The target is the flagellar protein FliT from Aeromonadaceae.

Target sequence: MTPLDELSELDTRLLAALQQPDSLEPGWLDQQLARRAALLARVIEQAQVSAEQASELVARSRRVKEAAEQTRQWFADRLARMQKGRRSVKAYQNIKRNQE

Starting nanobody, numbered sequentially along the chain: QVQLQESGGGLVQAGGSLRLSCAASGHTYSLFSMGWFRQAPGKEREFVGAINLIPGSTSYADSVKDRFTISRDNAKNTVYLEMNNLKPEDTAVYYCAASKLLYPAASAPEGYAYWGQGTQVTVSS

Here is the predicted structure of the unmutated complex.
Amino acid sequence: MTPLDELSELDTRLLAALQQPDSLEPGWLDQQLARRAALLARVIEQAQVSAEQASELVARSRRVKEAAEQTRQWFADRLARMQKGRRSVKAYQNIKRNQE
Amino acid sequence: QVQLQESGGGLVQAGGSLRLSCAASGHTYSLFSMGWFRQAPGKEREFVGAINLIPGSTSYADSVKDRFTISRDNAKNTVYLEMNNLKPEDTAVYYCAASKLLYPAASAPEGYAYWGQGTQVTVSS
């Protein structure tokens, strides 16, 4: 199995799992993204990919990034609800400022 | 961006079947779900059903449950609405919609960023 095939299989499993975020452990997403980064580095280092394969990989990587961002927001919103609604205005403003 | 094109509408007798198609083109990698809505004359746009593009789970309005089926052809970036046992009250313009949200409220039109032009379905009695 090539690094490109392994990366594609990881991305398929990752995107499917993100559709059911209730079943995900904290830290799982970060661990999967770390695995993904390592596989991508091997693809860049070793693989002879066609222009079509590279274009597909770029598009899929954008999709994975977008899904991960939305999943992190989902977890943040869930945590806020479990703590009886909202994070304090000050804490929320600090998070937003650090993300800009 | 993303373009959506519906096809397959037409005139059909009550009890008949039709299959609608919605082909997506452009930046389709940004889409996480697709839905079908319909609008009869003088009525508000009504949710019909939706599909999550991965893993393919579906949801439906109660009025069409067990008669309509949504499916996807992964290779063609196309979603289908198979309508069986059609009734005159199913007469409407049917719209395809697509969402960039991983976790949309499927029945809420506000969650859909892209819309097709619509295709007319007419069910004669």

All structures and changes in binding described here are predictions rather than measurements.

Once Y29L/L101T is introduced, the starting nanobody becomes a weaker binder in the prediction. Its Tyr29, in CDR1, lies against and hydrogen-bonds to the target's Arg62, with a backbone bond to Arg63, while its Leu101, in CDR3, only grazes Gln70. The variant cannot be placed reliably. Losing the tyrosine's ring and hydroxyl may be responsible, but the edits are not separated. The parent sequence, meaning the best design so far, is unchanged.

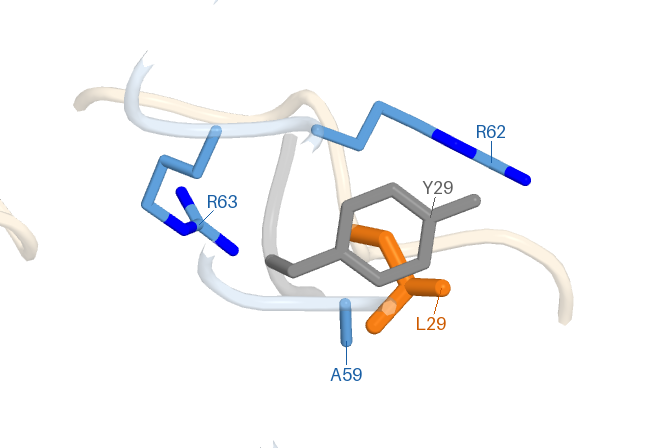
Y29L is shown with the old side chain in gray, the new one in orange, and the target's Ala59, Arg62 and Arg63 in blue. Throughout, dashed lines are the polar contacts of just the one model drawn; a bond that most other predictions lack is treated as absent in the text.

L31F seems to leave predicted affinity about where it was. Both leucine and phenylalanine at this CDR1 position bond to the target's Arg63 through the backbone, which may explain why the ring adds nothing overall. Small contacts shift elsewhere, and the edit is not kept.

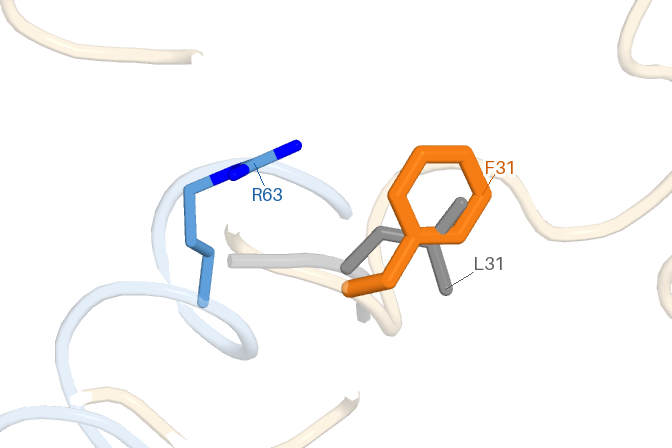
L31F is shown beside the target's Arg63.

With L101R/Y103G, the binder is expected to grip the target worse. Its Tyr103, in CDR3, rests among the target's Leu18, Pro21, Thr71 and Trp74, hydrogen-bonding to Thr71 and the Leu18 backbone. Glycine offers neither ring nor hydroxyl, and no dependable binding mode emerges. The new arginine may also contribute, and both edits are dropped.

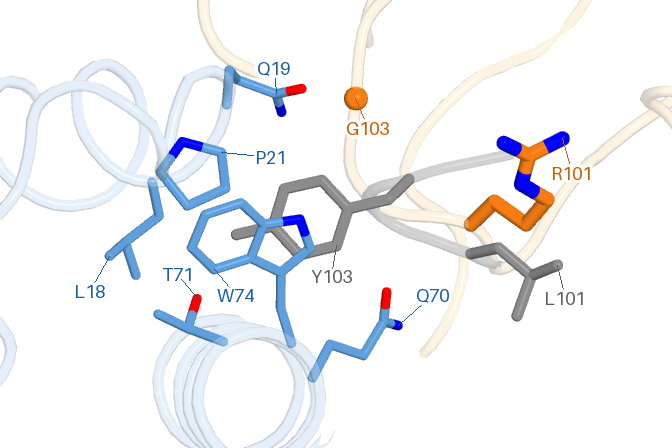
L101R/Y103G is shown with the target's Leu18, Gln19, Pro21, Gln70, Thr71 and Trp74.

In the next step, A106L renders the modelled binder less sticky toward the target. Its Ala106, in CDR3, has no lasting contact with FliT, yet the leucine variant has no well-defined placement. The contacts do not explain this, and alanine stays.

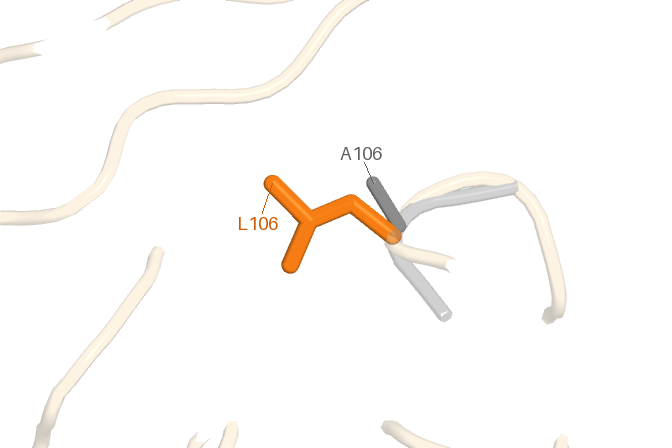
A106L is overlaid on the parent's pose, with no target residue near enough to draw.

Once L101K/L102I is introduced, the nanobody becomes a weaker predicted binder. Its Leu102, in CDR3, nestles against the target's Leu18, Ala67 and Gln70 and makes a backbone hydrogen bond to Gln70. The variant's position is uncertain. Isoleucine branches closer to the backbone and may fit this spot poorly, although the added lysine could equally be at fault. Neither is retained.

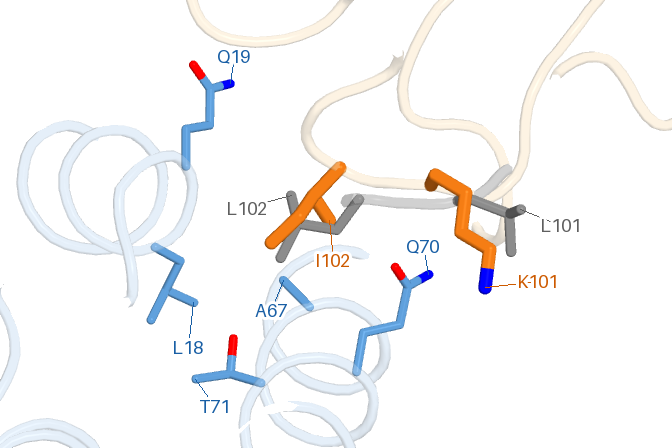
L101K/L102I is shown with the target's Leu18, Gln19, Ala67, Gln70 and Thr71.

Y103M seems to diminish computed affinity, and it is set aside. Methionine remains hydrophobic, but lacks a flat ring to lay against the target's Pro21 and Trp74 and a hydroxyl for hydrogen bonding. The variant finds no reliable orientation. Since this edit stands alone, it suggests that the site needs more than a greasy side chain.

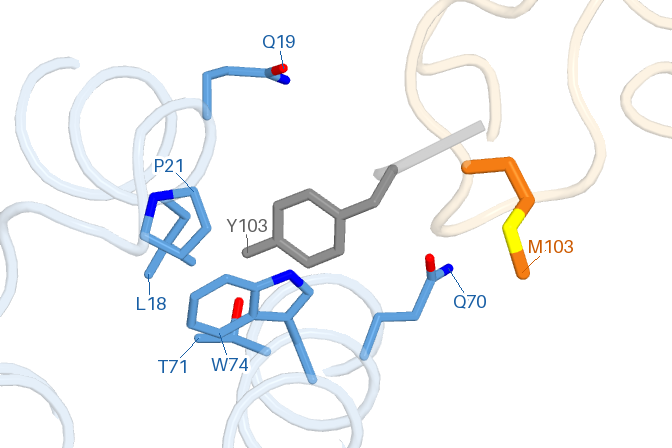
Y103M is overlaid on the parent's pose near the target's Leu18, Gln19, Pro21, Gln70, Thr71 and Trp74.

With I54G, the binder is predicted to grip the target worse. Its Ile54, in CDR2, covers the target's Leu15 and makes a backbone hydrogen bond to Gln19. Glycine removes the nonpolar cover and may loosen the loop, either of which could explain why no credible complex is obtained. Isoleucine stays.

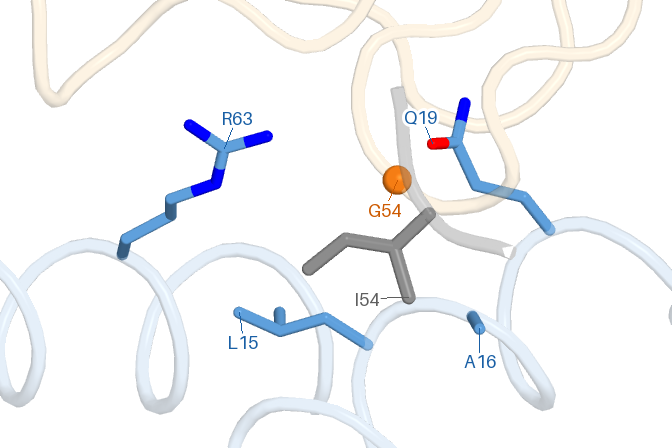
I54G is shown with the target's Leu15, Ala16, Gln19 and Arg63.

L31I/G111D renders the binder far stickier toward the target in the model, and the variant becomes the parent sequence. Its Ile31 keeps the backbone bond to the target's Arg63, while its Tyr29 loses its own. Position 111, in CDR3, makes no persistent contact as glycine or aspartate. The contacts therefore do not account for the gain, and neither edit can be credited alone.

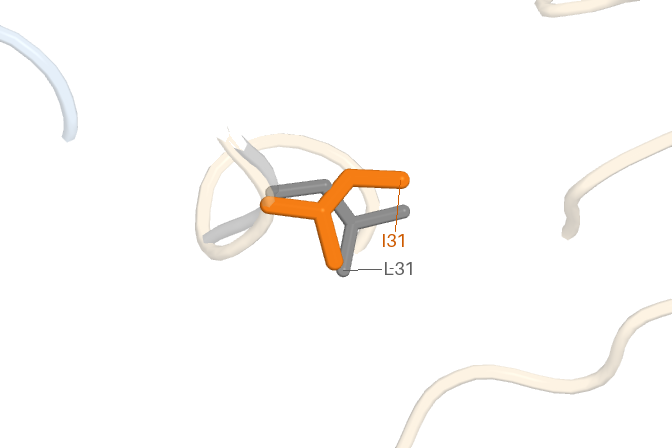
L31I is shown with the earlier binder overlaid on the variant's pose and no target residue within drawing range.

Once A106L is introduced into this new parent sequence, it becomes a much weaker binder by prediction. The leucine still forms no stable contact with FliT, but the nanobody shifts, and its Asn52, in CDR2, loses a hydrogen bond to the target's Gln19. The larger side chain may act indirectly, through the shape of CDR3. The edit is discarded.

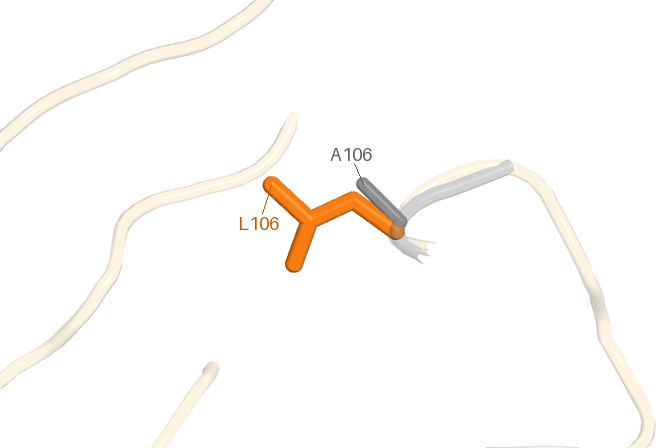
A106L is shown with the parent overlaid on the variant's pose and no target residue close enough to draw.

I31T/L102A seems to diminish predicted affinity sharply. Alanine is probably too short to fill the space that the binder's Leu102 occupies against the target's Leu18, Ala67 and Gln70, and threonine makes position 31 more polar. The variant cannot be positioned with confidence, the two effects cannot be told apart, and the parent sequence stands.

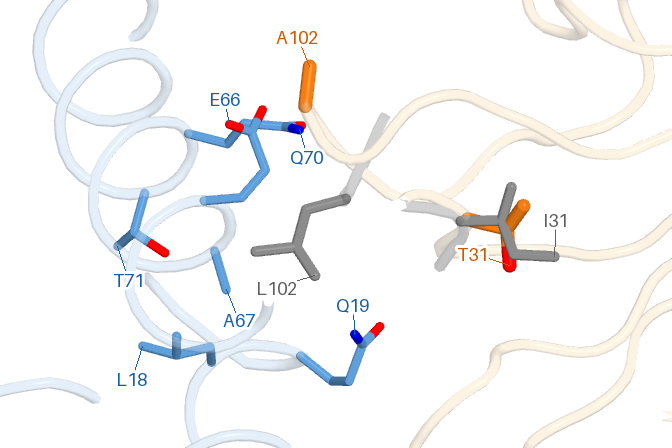
I31T/L102A is overlaid on the parent's pose beside the target's Leu18, Gln19, Glu66, Ala67, Gln70 and Thr71.

With L53M/L101I, the modelled binder grips the target worse. Before and after, its position 53, in CDR2, only brushes the target's Arg63, and position 101 only brushes Gln70. Both edits preserve hydrophobic character, and the contacts give no reason for the decline. Both leucines remain.

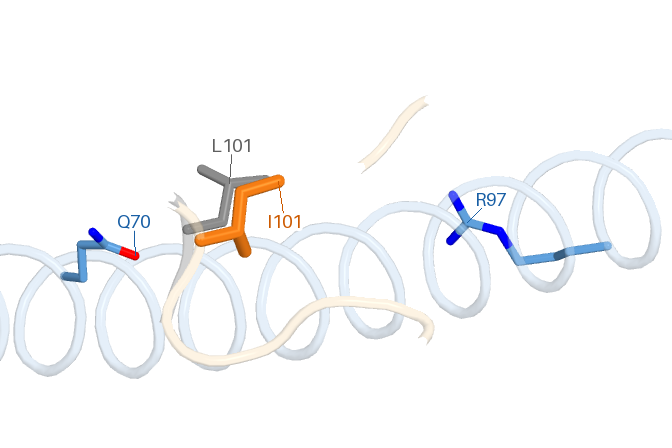
L101I is shown with the target's Gln70 and Arg97.

E110H/D111Q is predicted to render the binder less sticky, and is not kept. Neither CDR3 position touches FliT consistently, before or after. The edits do remove two negative charges in the vicinity of the target's Lys90 and Arg97, so a longer-range attraction may be lost. The binder's Tyr29 also leaves the target's Ala59 and its Asn52 loses the bond to Gln19, although its Tyr103 now meets that glutamine.

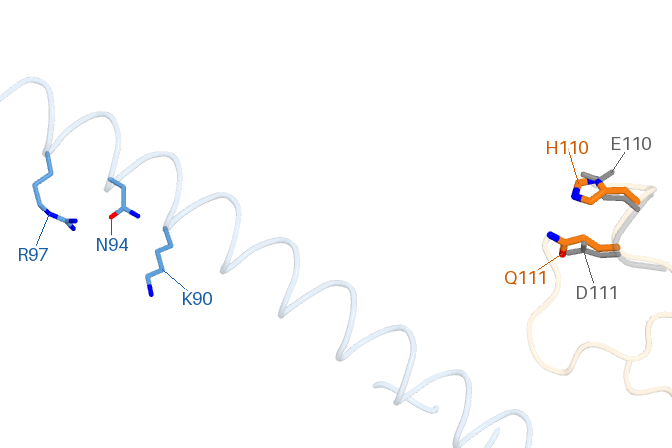
E110H/D111Q is shown with the target's Lys90, Asn94 and Arg97.

Once S33N is introduced, the nanobody becomes a tighter binder in the prediction, and the edit joins the parent sequence. Neither serine nor asparagine at this CDR1 position holds a contact with FliT, but the binder's Leu101 now lies against the target's Lys96. The benefit is presumably indirect, perhaps a small adjustment of the neighbouring loops.

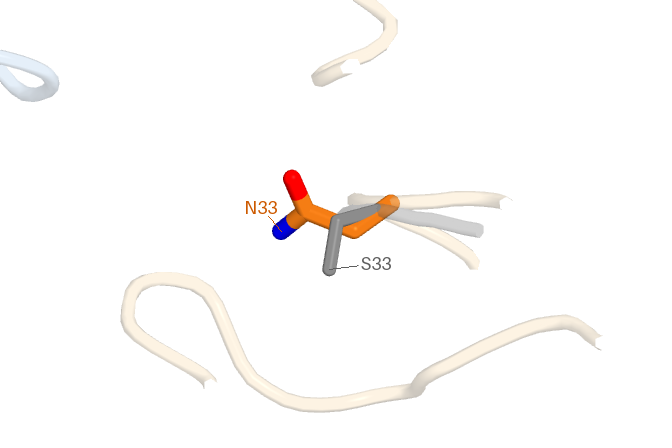
S33N is shown with no target residue near enough to draw.

F32M/L53E seems to diminish computed affinity greatly. In CDR1, the binder's Met32 meets the same target residues as Phe32 did, namely Arg63, Glu66 and Ala67. Its Glu53 settles against Arg63 and its Ile54 gains a backbone bond to Gln19, while Leu101 leaves Lys96. A flexible methionine may cover the helix less well than a ring, or the glutamate may be costly to shield from water. The pair is rejected.

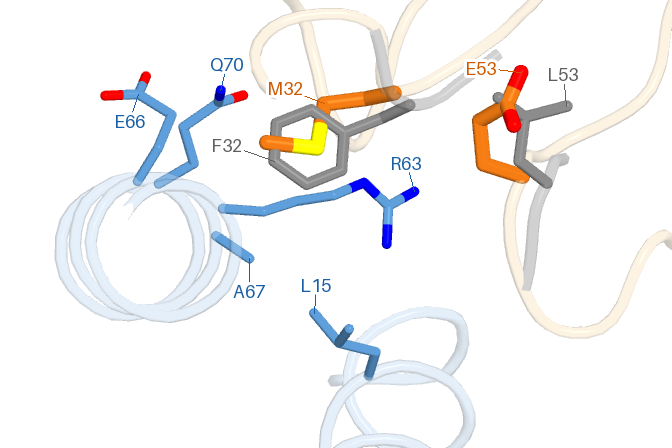
F32M/L53E is shown with the target's Leu15, Arg63, Glu66, Ala67 and Gln70.

With L101P/Y103S, the binder is expected to grip the target far worse, and the parent sequence is retained. Here the parent's Leu101 touches the target's Lys96, while its Tyr103 rests on Pro21 and Trp74 and bonds to Leu18, Thr71 and Gln93. Serine keeps a hydroxyl but lacks the tyrosine's reach, and proline restricts the loop backbone. Either could explain why the variant has no trustworthy placement.

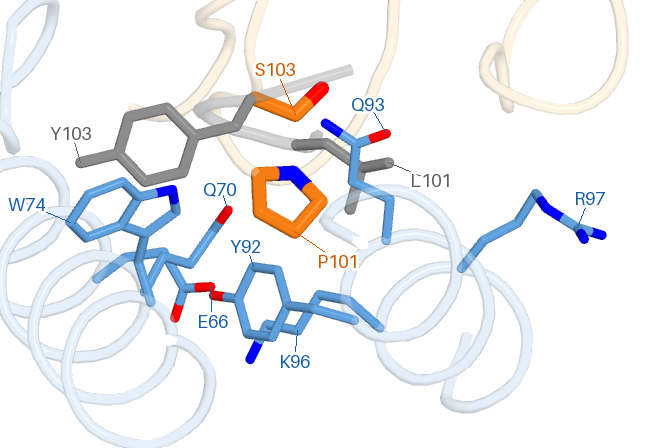
L101P/Y103S is overlaid on the parent's pose with the target's Glu66, Gln70, Trp74, Tyr92, Gln93, Lys96 and Arg97.

L53N/P104V renders the binder much less sticky in the model. Its Leu53 and Pro104 only skim the target's Arg63 and Gln93, respectively, yet the variant's binding mode is unresolved. Such light contacts explain little, though the proline may help to hold the adjacent Tyr103 in place. Neither edit is carried forward.

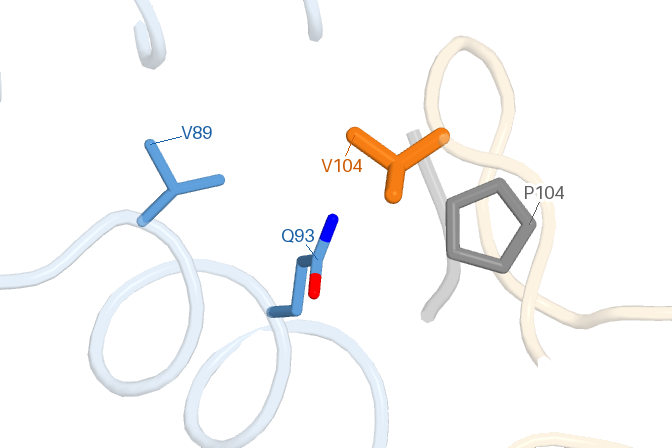
P104V is overlaid on the parent's pose near the target's Val89 and Gln93.

Once P55L/A106L is introduced, the nanobody becomes a tighter predicted binder, and both edits enter the parent sequence. In CDR2, Leu55 lies against the target's Ala16 and Gln19, as proline did, while Leu106 remains without a regular contact. The binder's Ile54 moves from Ala16 toward Gln19, its Asn52 no longer presses on Gln19, and its Leu101 leaves Lys96. Leucine may fit the helix surface better than proline. Because A106L alone was unfavorable in earlier backgrounds, P55L is the likelier source of the gain, but it is never tested by itself.

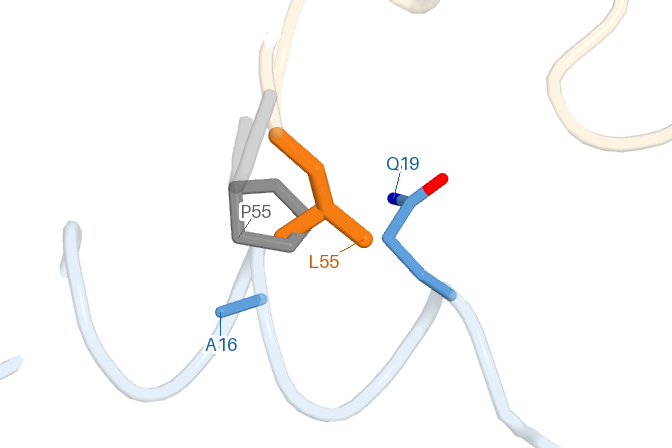
P55L is shown with the target's Ala16 and Gln19.

Y103M, applied to this parent sequence, seems to diminish predicted affinity steeply, and tyrosine stays. The binder's Met103 touches the target's Gln19 and Pro21, but gives up Trp74 and the hydrogen bonds to Thr71 and the Leu18 backbone. New contacts from the binder's Leu102 to Leu18 and Gln19, and a backbone bond to Arg63 passing from its Tyr29 to Thr28, apparently do not compensate.

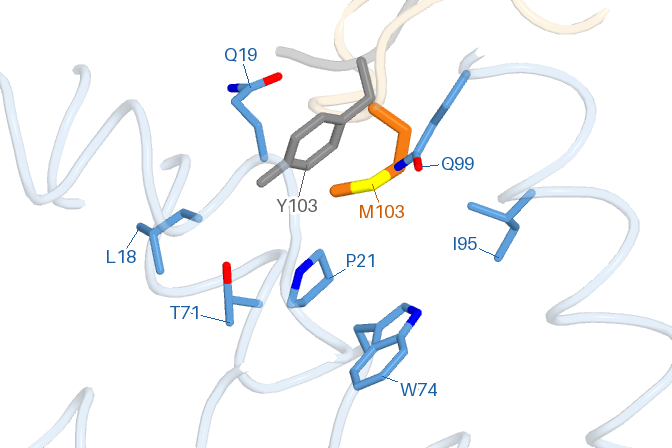
Y103M is shown with the target's Leu18, Gln19, Pro21, Thr71, Trp74, Ile95 and Gln99.

The best design overall carries L31I/S33N/P55L/A106L/G111D. It is predicted to bind far better than the starting nanobody, with a confidently modelled interface.

Final sequence: QVQLQESGGGLVQAGGSLRLSCAASGHTYSIFNMGWFRQAPGKEREFVGAINLILGSTSYADSVKDRFTISRDNAKNTVYLEMNNLKPEDTAVYYCAASKLLYPALSAPEDYAYWGQGTQVTVSS

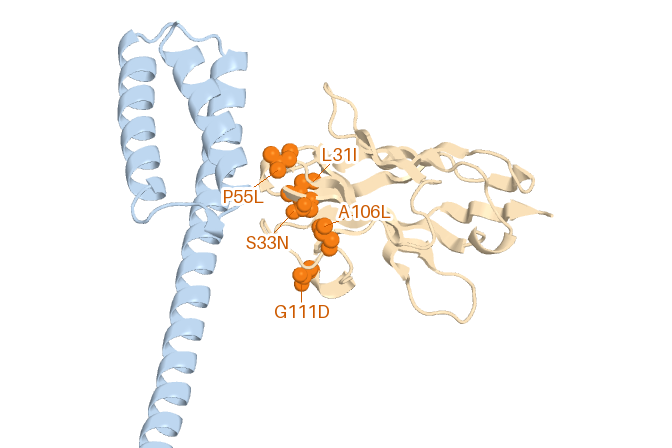
The final complex is shown with the target in pale blue, the binder in pale orange, and the side chains that differ from the start as orange spheres.

The predictions favor a binder that covers FliT's helical surface from Leu15 to Pro21 and from Ala59 to Trp74 with hydrophobic and aromatic side chains, secured by hydrogen bonds. The clearest preference is for tyrosine at binder position 103, with its ring against the target's Pro21 and Trp74 and bonds to Thr71 and Leu18. In CDR2, they favor a substantial nonpolar side chain at 54 over the target's Leu15, accompanied in the best design by Leu55 at Ala16 and Asn52 bonding to Gln19.

On evidence from paired edits only, they also favor aromatic residues at binder positions 29 and 32 along the target's Arg62 to Ala67, and leucine at 102 against Ala67 and Gln70. The binder's Ile31 bonds to Arg63, and its Lys100 and Leu102 to Gln70, through the backbone, so loop shape probably matters too. Away from direct contact, asparagine is preferred at binder position 33, and acidic residues at 110 and 111 may help.

The predictions discourage glycine at binder position 54, any of the tested replacements for Tyr103, and leucine at 106 as a lone edit. They also counsel care with the binder's Leu53, Leu101 and Pro104, since every variant that alters one of them fares worse, although always alongside another edit.